Q: The target is a type II toxin-antitoxin system RelE/ParE family toxin from Acidobacteriota.

Target sequence: MHELPLTADDHSVHSRGADTELAEAREWYAHQREDLDLEFMQSIDDAFSRIVANPHQYPNVYRSLRRCVVHRFPFAIFYELAVDEVKVIAVFHSRRDPERWKSRG

Starting nanobody, numbered sequentially along the chain: EVQLVESGGGLVQPGGSLRLSCAASGGFGYFDAMGWFRQAPGKEREFVAAILWGSGNTAYADSVKGRFTISADNSKNTAYLQMNSLKPEDTAVYYCAKISLFSGYDWGQGTLVTVSS

Backbone model:
Amino acid sequence: MHELPLTADDHSVHSRGADTELAEAREWYAHQREDLDLEFMQSIDDAFSRIVANPHQYPNVYRSLRRCVVHRFPFAIFYELAVDEVKVIAVFHSRRDPERWKSRG
Amino acid sequence: EVQLVESGGGLVQPGGSLRLSCAASGGFGYFDAMGWFRQAPGKEREFVAAILWGSGNTAYADSVKGRFTISADNSKNTAYLQMNSLKPEDTAVYYCAKISLFSGYDWGQGTLVTVSS
Repeated sequence: MHELPLTADDHSVHSRGADTELAEAREWYAHQREDLDLEFMQSIDDAFSRIVANPHQYPNVYRSLRRCVVHRFPFAIFYELAVDEVKVIAVFHSRRDPERWKSRG
Repeated sequence: EVQLVESGGGLVQPGGSLRLSCAASGGFGYFDAMGWFRQAPGKEREFVAAILWGSGNTAYADSVKGRFTISADNSKNTAYLQMNSLKPEDTAVYYCAKISLFSGYDWGQGTLVTVSS
């Protein structure tokens, strides 16, 4: 499992959505080794495919939020399901303080 | 706003085949997918198949596995649903959707498929 250290710039990430969180993580992995960002993107895509194919397969972990663990990387996709549409709320480091993703739900 | 145009629906006999197309007006990011859903009269809309734009990974509902094949032509922003061995229970309005990791779903207007003698 590839570890992502948390940066001093966490305040700006806290106020942003899942697309910003992915972009920052992707950029960090790109600086570690050239193709590591591509491996990260493939793992996120694989997790998203599992959610799209069967969004009910993952139980609620907090209120309406559901969590899908990303393989090989220490991330999870947090999403809600409304009228059979997936709404991704966060893509967070799986060992981060749970209050950071619960406050978005 | 993405616009989606479905085509290829129609009337077909049991055991027959149809090919649906869904053309999208916008570009696709790596984490976008194109999906097909269907809604039969009096039933809830259900997932049929999806293809992920970045990876090419596909997923199918159990009821259509082995009979339906989803594919994409990335250069045309178009997904296709090849439907073989059609059964009367496949009768429905088929909707395509662009499914974005970041912005949710955009829906087409639907195309009717009727499987009957």

All structures and changes in binding here come from prediction, not measurement.

The first candidate is Y30->F in the binder's CDR1, where tyrosine rests against the target's M41 and D45. Would it be preferred over the starting design?

A: Yes, it is predicted to bind better, and the swap is kept. Phenylalanine touches the same residues, so the contacts don't explain the gain. Possibly the hydroxyl was shedding water without finding a partner.

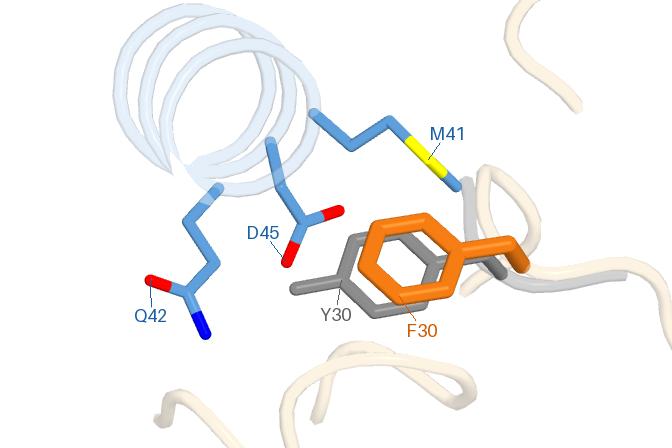
Y30->F beside target M41, Q42 and D45, with the old side chain gray, the new one orange and target residues blue. Here and below, any dashes link polar atoms that lie close in one sampled model; only those that persist from model to model count as bonds in the text.

Q: In CDR3, the binder's F102 lies against target A18, D19 and L22. Does F102->R weaken or strengthen the association?

A: It weakens it greatly in the prediction, so F102 stays. Arginine forms a salt bridge with target D19 but gives up A18 and L22. The charge pair apparently cannot replace nonpolar packing on this helix.

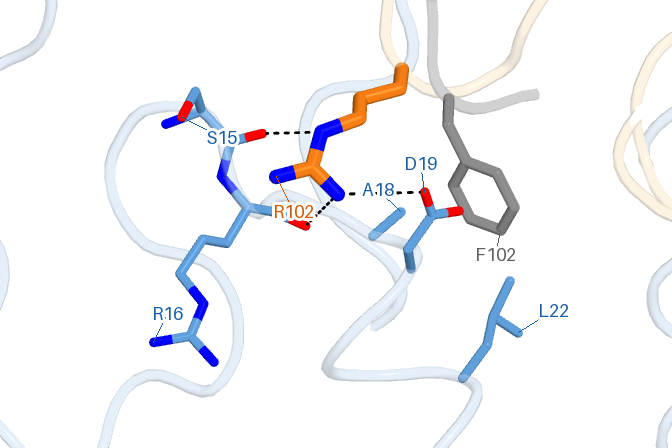
F102->R with target S15, R16, A18, D19 and L22.

Q: The binder's S55, in CDR2, touches target D45 and hydrogen-bonds to it. Estimate whether S55->H improves, impairs or maintains binding.

A: It likely impairs binding, and serine stays. Histidine touches target Q42 and D45 and hydrogen-bonds to D45 and D46. These added contacts leave the loss unexplained.

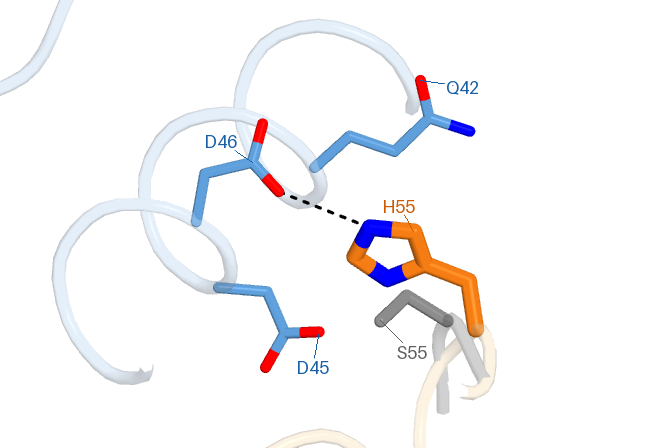
S55->H with target Q42, D45 and D46.

Q: Y105 in CDR3 sits against target E85 and V86 and hydrogen-bonds to the V86 backbone. What's the predicted effect of Y105->N?

A: Negative, and strongly so. Asparagine touches only target E85, and the binder's W107 loses its hydrogen bond to that residue. The shorter side chain probably cannot reach V86 on the target strand.

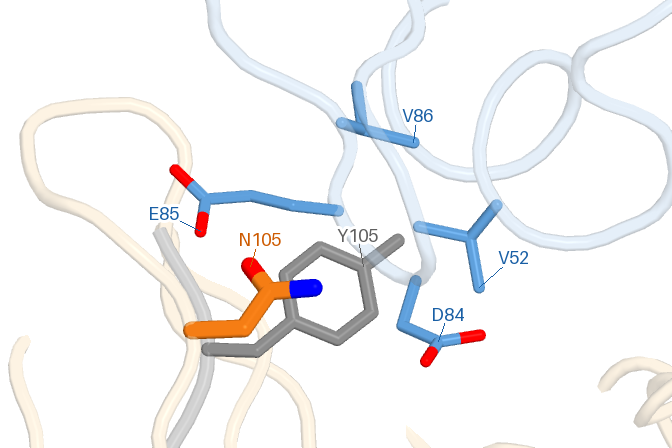
Y105->N with target V52, D84, E85 and V86.

Q: Y105->L replaces that same tyrosine on target E85 and V86 with leucine. Does it lose or gain affinity relative to the best design so far?

A: It is predicted to lose a great deal, so tyrosine stays. No reliable bound structure emerges, leaving its contacts unknown. Since both a polar and a nonpolar replacement fare badly, the site may need tyrosine's ring, its hydroxyl or both.

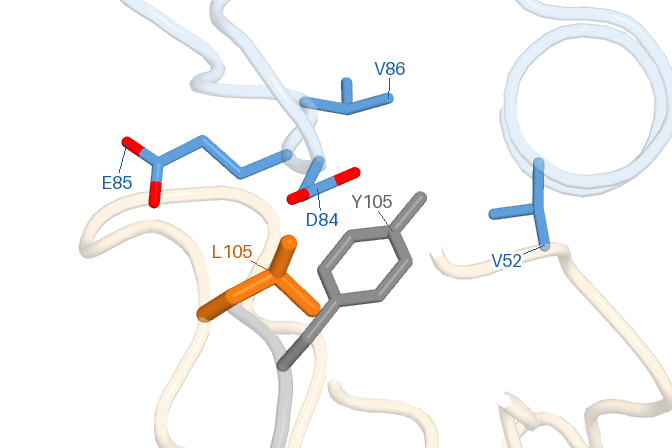
Y105->L with target V52, D84, E85 and V86.

Q: I99 in CDR3 contacts target F48 and V52. Would I99->Y be preferred for engaging the target?

A: No, the best design so far is expected to bind far better. The candidate cannot be placed with any certainty. Tyrosine's bulk or its hydroxyl might suit this nonpolar patch poorly.

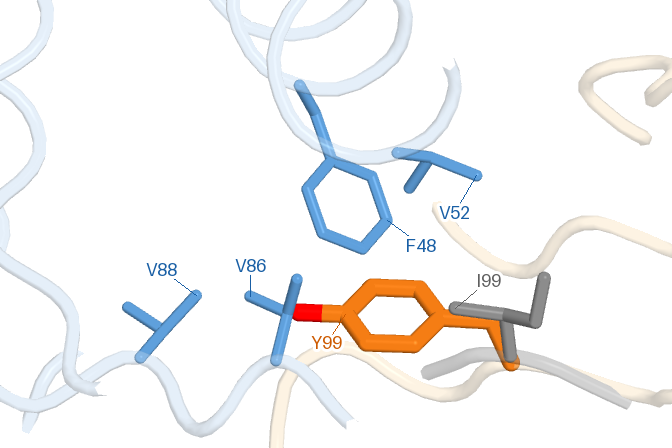
I99->Y laid onto the earlier design's pose, with target F48, V52, V86 and V88.

Q: Does I99->F, at the same contact with target F48 and V52, weaken or strengthen the association?

A: It does neither in the prediction, and isoleucine stays. Phenylalanine keeps both contacts. A ring therefore seems to fit, which points to the hydroxyl as tyrosine's problem: burying a polar group without a partner is costly.

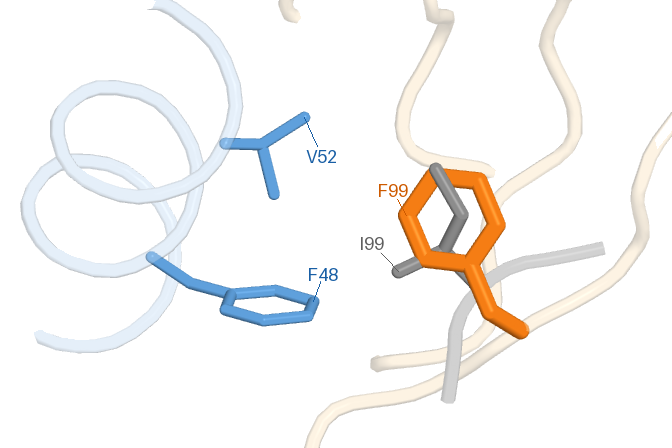
I99->F with target F48 and V52.

Q: F31 in CDR1 nestles among target L22, M41 and I44. Estimate whether F31->W improves, impairs or maintains binding.

A: It likely impairs binding, so F31 remains. Tryptophan keeps those neighbors and also reaches target R26 and D45. The contacts give no clear cause, though the larger ring may fit less comfortably.

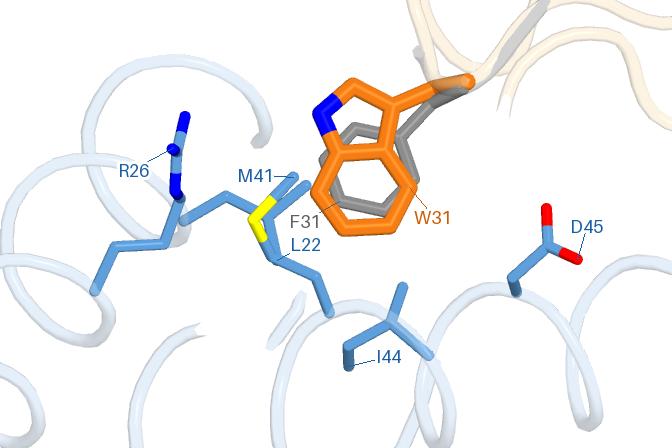
F31->W with target L22, R26, M41, I44 and D45.

Q: The binder's L52, in CDR2, leans on target D45 and S49. What's the predicted effect of L52->R?

A: Positive. The swap joins Y30->F in the best design so far. Arginine keeps both contacts and adds a salt bridge with target D45. Elsewhere, the binder's R45 and W107 now touch target D84, and its Y105 gains a backbone hydrogen bond with target E85. The charge pairing, these shifts or both could account for the gain.

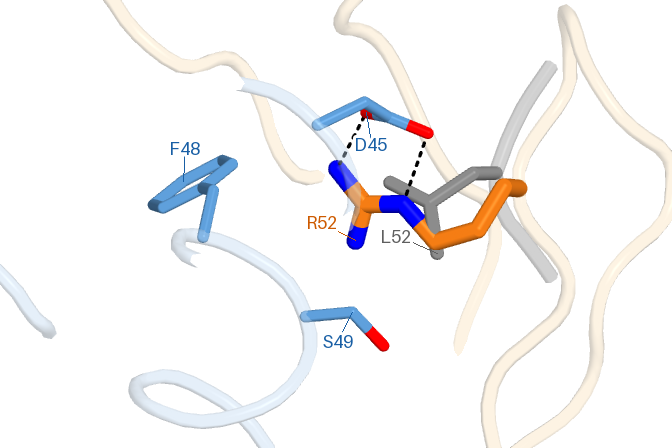
L52->R with target D45, F48 and S49.

Q: R52->T replaces that arginine, which touches target S49 and pairs with D45. Does the candidate lose or gain affinity?

A: Neither gain nor loss is predicted, and arginine stays. Threonine touches target D45 without a salt bridge, while the binder's S55 gains packing and a backbone hydrogen bond there. That may compensate, and it suggests the salt bridge is not essential.

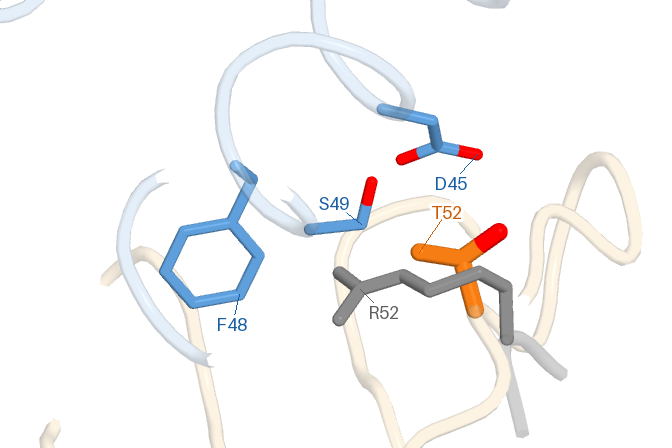
R52->T with target D45, F48 and S49.

Q: The binder's F30 now lies across target M41, Q42 and D45. Would F30->G be preferred over the best design so far?

A: No, the design with F30 is predicted to bind better. Glycine makes no lasting contact, and the binder's R52 slips off target S49. Removing the ring probably costs packing against the helix and may loosen the loop.

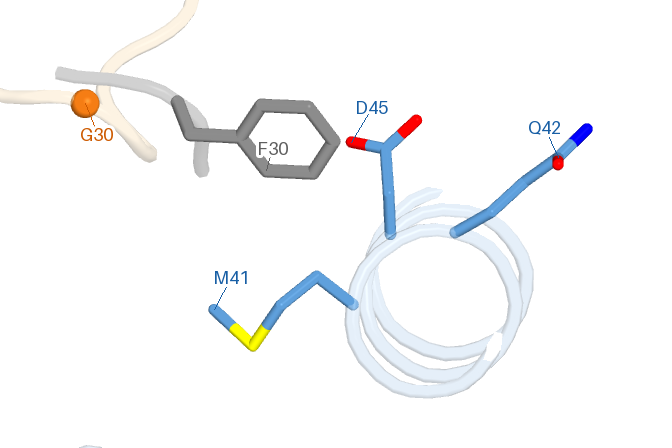
F30->G with target M41, Q42 and D45.

Q: A59 in CDR2 only grazes target S49 and A53. Does A59->S weaken or strengthen the association?

A: It strengthens the modelled association and is carried forward. Serine just brushes target S49, and the binder's W107 loses its hydrogen bond to target E85, so the contacts don't account for the gain. A small polar group may simply suit this edge of the interface.

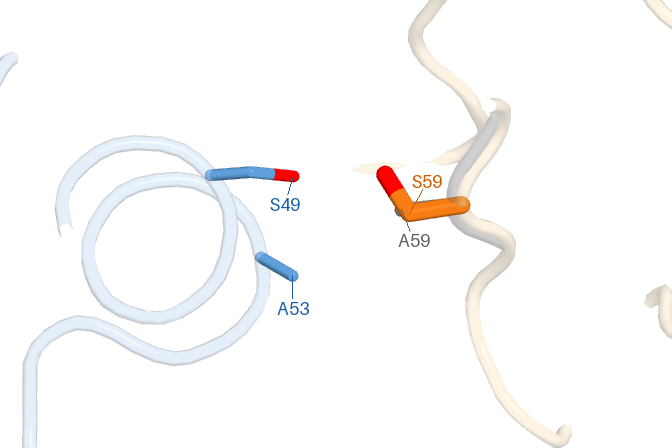
A59->S with target S49 and A53.

Q: F30->R puts arginine where the binder's ring meets target M41, Q42 and D45. Estimate whether it improves, impairs or maintains binding.

A: It likely impairs binding severely, and F30 stays. Arginine holds on to target M41 alone and brings its positive charge close to target R26. Repulsion on top of lost packing is a plausible reason.

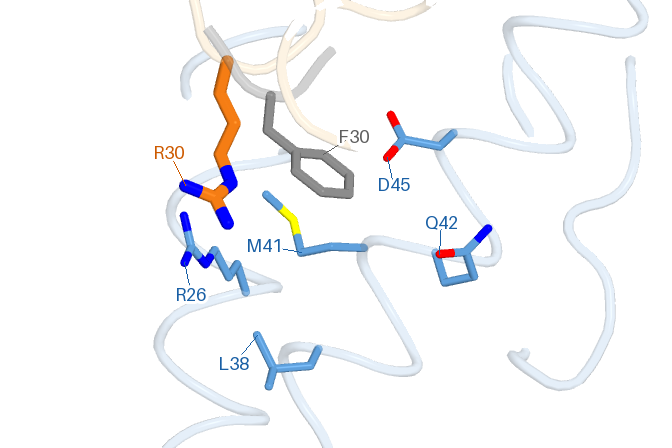
F30->R with target R26, L38, M41, Q42 and D45.

Q: G104 in CDR3 makes only glancing contact with target E85. What's the predicted effect of G104->R?

A: Negative, by a wide margin, so glycine stays. There is no dependable pose to read contacts from. Despite the nearby acid on the target, the loop may need glycine's small size or backbone freedom.

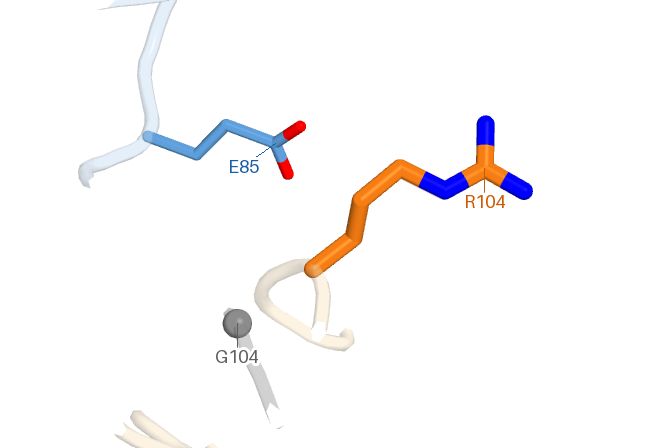
G104->R with target E85.

Q: In the best design so far, F102 contacts target A18, D19, L22, V88 and V91. Does F102->R lose or gain affinity in this setting?

A: Its predicted affinity falls sharply, as it did earlier. This time its placement on the target is uncertain. A charged group probably sits poorly among these mostly nonpolar neighbors.

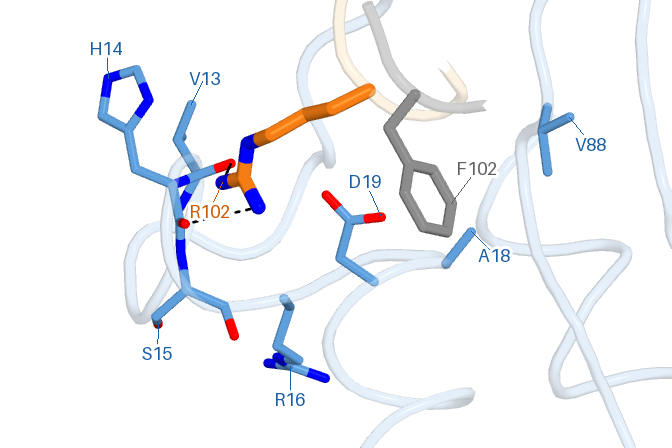
F102->R with target V13, H14, S15, R16, A18, D19 and V88.

Q: F102->I puts isoleucine in place of the ring on that same patch. Would it be preferred for engaging the target?

A: No, neither is predicted to bind better, and F102 stays. Isoleucine touches only target D19 and V88, while the binder's S55 and N57 gain hydrogen bonds to target D45 and D46, respectively. Set beside the arginine results, this suggests nonpolar character matters more here than an aromatic ring.

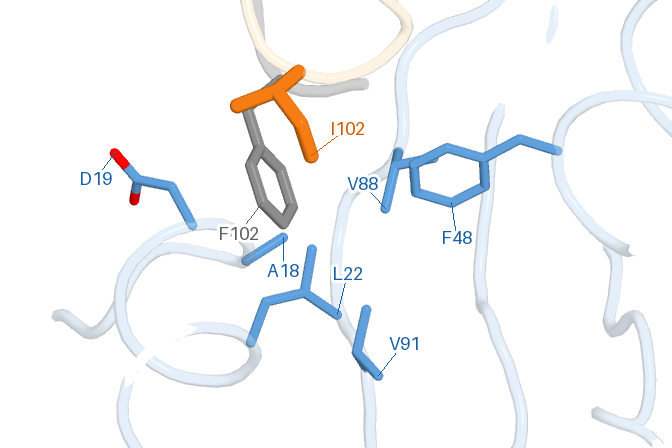
F102->I with target A18, D19, L22, F48, V88 and V91.

Q: L101 in CDR3 presses against target F48 and V88. Does L101->Q weaken or strengthen the association?

A: It greatly weakens the computed association, so leucine stays. No trustworthy pose is found. Glutamine is close to leucine in size, so the likely trouble is a polar amide between nonpolar target side chains.

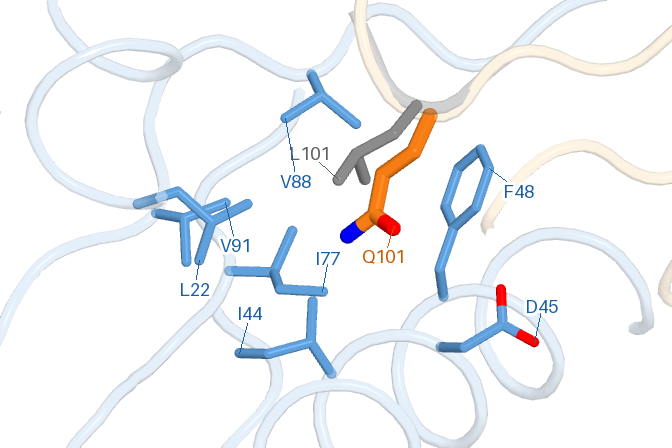
L101->Q laid onto the earlier design's pose, with target L22, I44, D45, F48, I77, V88 and V91.

Q: Which design comes out best overall?

A: The one carrying Y30->F/L52->R/A59->S. It is predicted to bind far better than the start, and its interface is modelled with confidence.

Final sequence: EVQLVESGGGLVQPGGSLRLSCAASGGFGFFDAMGWFRQAPGKEREFVAAIRWGSGNTSYADSVKGRFTISADNSKNTAYLQMNSLKPEDTAVYYCAKISLFSGYDWGQGTLVTVSS

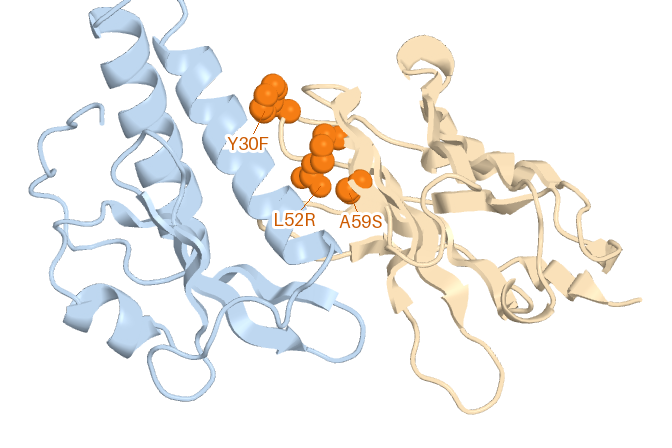
The whole final complex, with the target pale blue, the binder pale orange and side chains that differ from the start as orange spheres.

Q: What does this target want from a binder?

A: The predictions favor nonpolar side chains over the surface formed by its helices and neighboring strands. In CDR1, that means phenylalanine at 30, against target M41, Q42 and D45, and at 31, against target L22, M41, I44 and D45. In CDR3, they favor isoleucine or phenylalanine at 99 on target F48 and V52, leucine at 101 on target F48 and V88, and phenylalanine or isoleucine at 102 near target D19 and V88.

Around that core, they favor tyrosine at binder position 105 along target E85 and V86, and arginine or threonine at 52 facing target D45. Small residues do well elsewhere in the binder: serine at 55 and 59, and glycine at 104. The framework's F47 covers target V52 and A53, and its R45 and W107 meet target D84, though no swap tests those positions.

The predictions disfavor arginine at binder positions 30, 102 and 104, even with an acidic target residue nearby. They also count against adding polar groups at 99 or 101, removing the ring at 30 or 105, and using the larger tryptophan at 31 or histidine at 55, where extra contacts come with weaker predicted binding.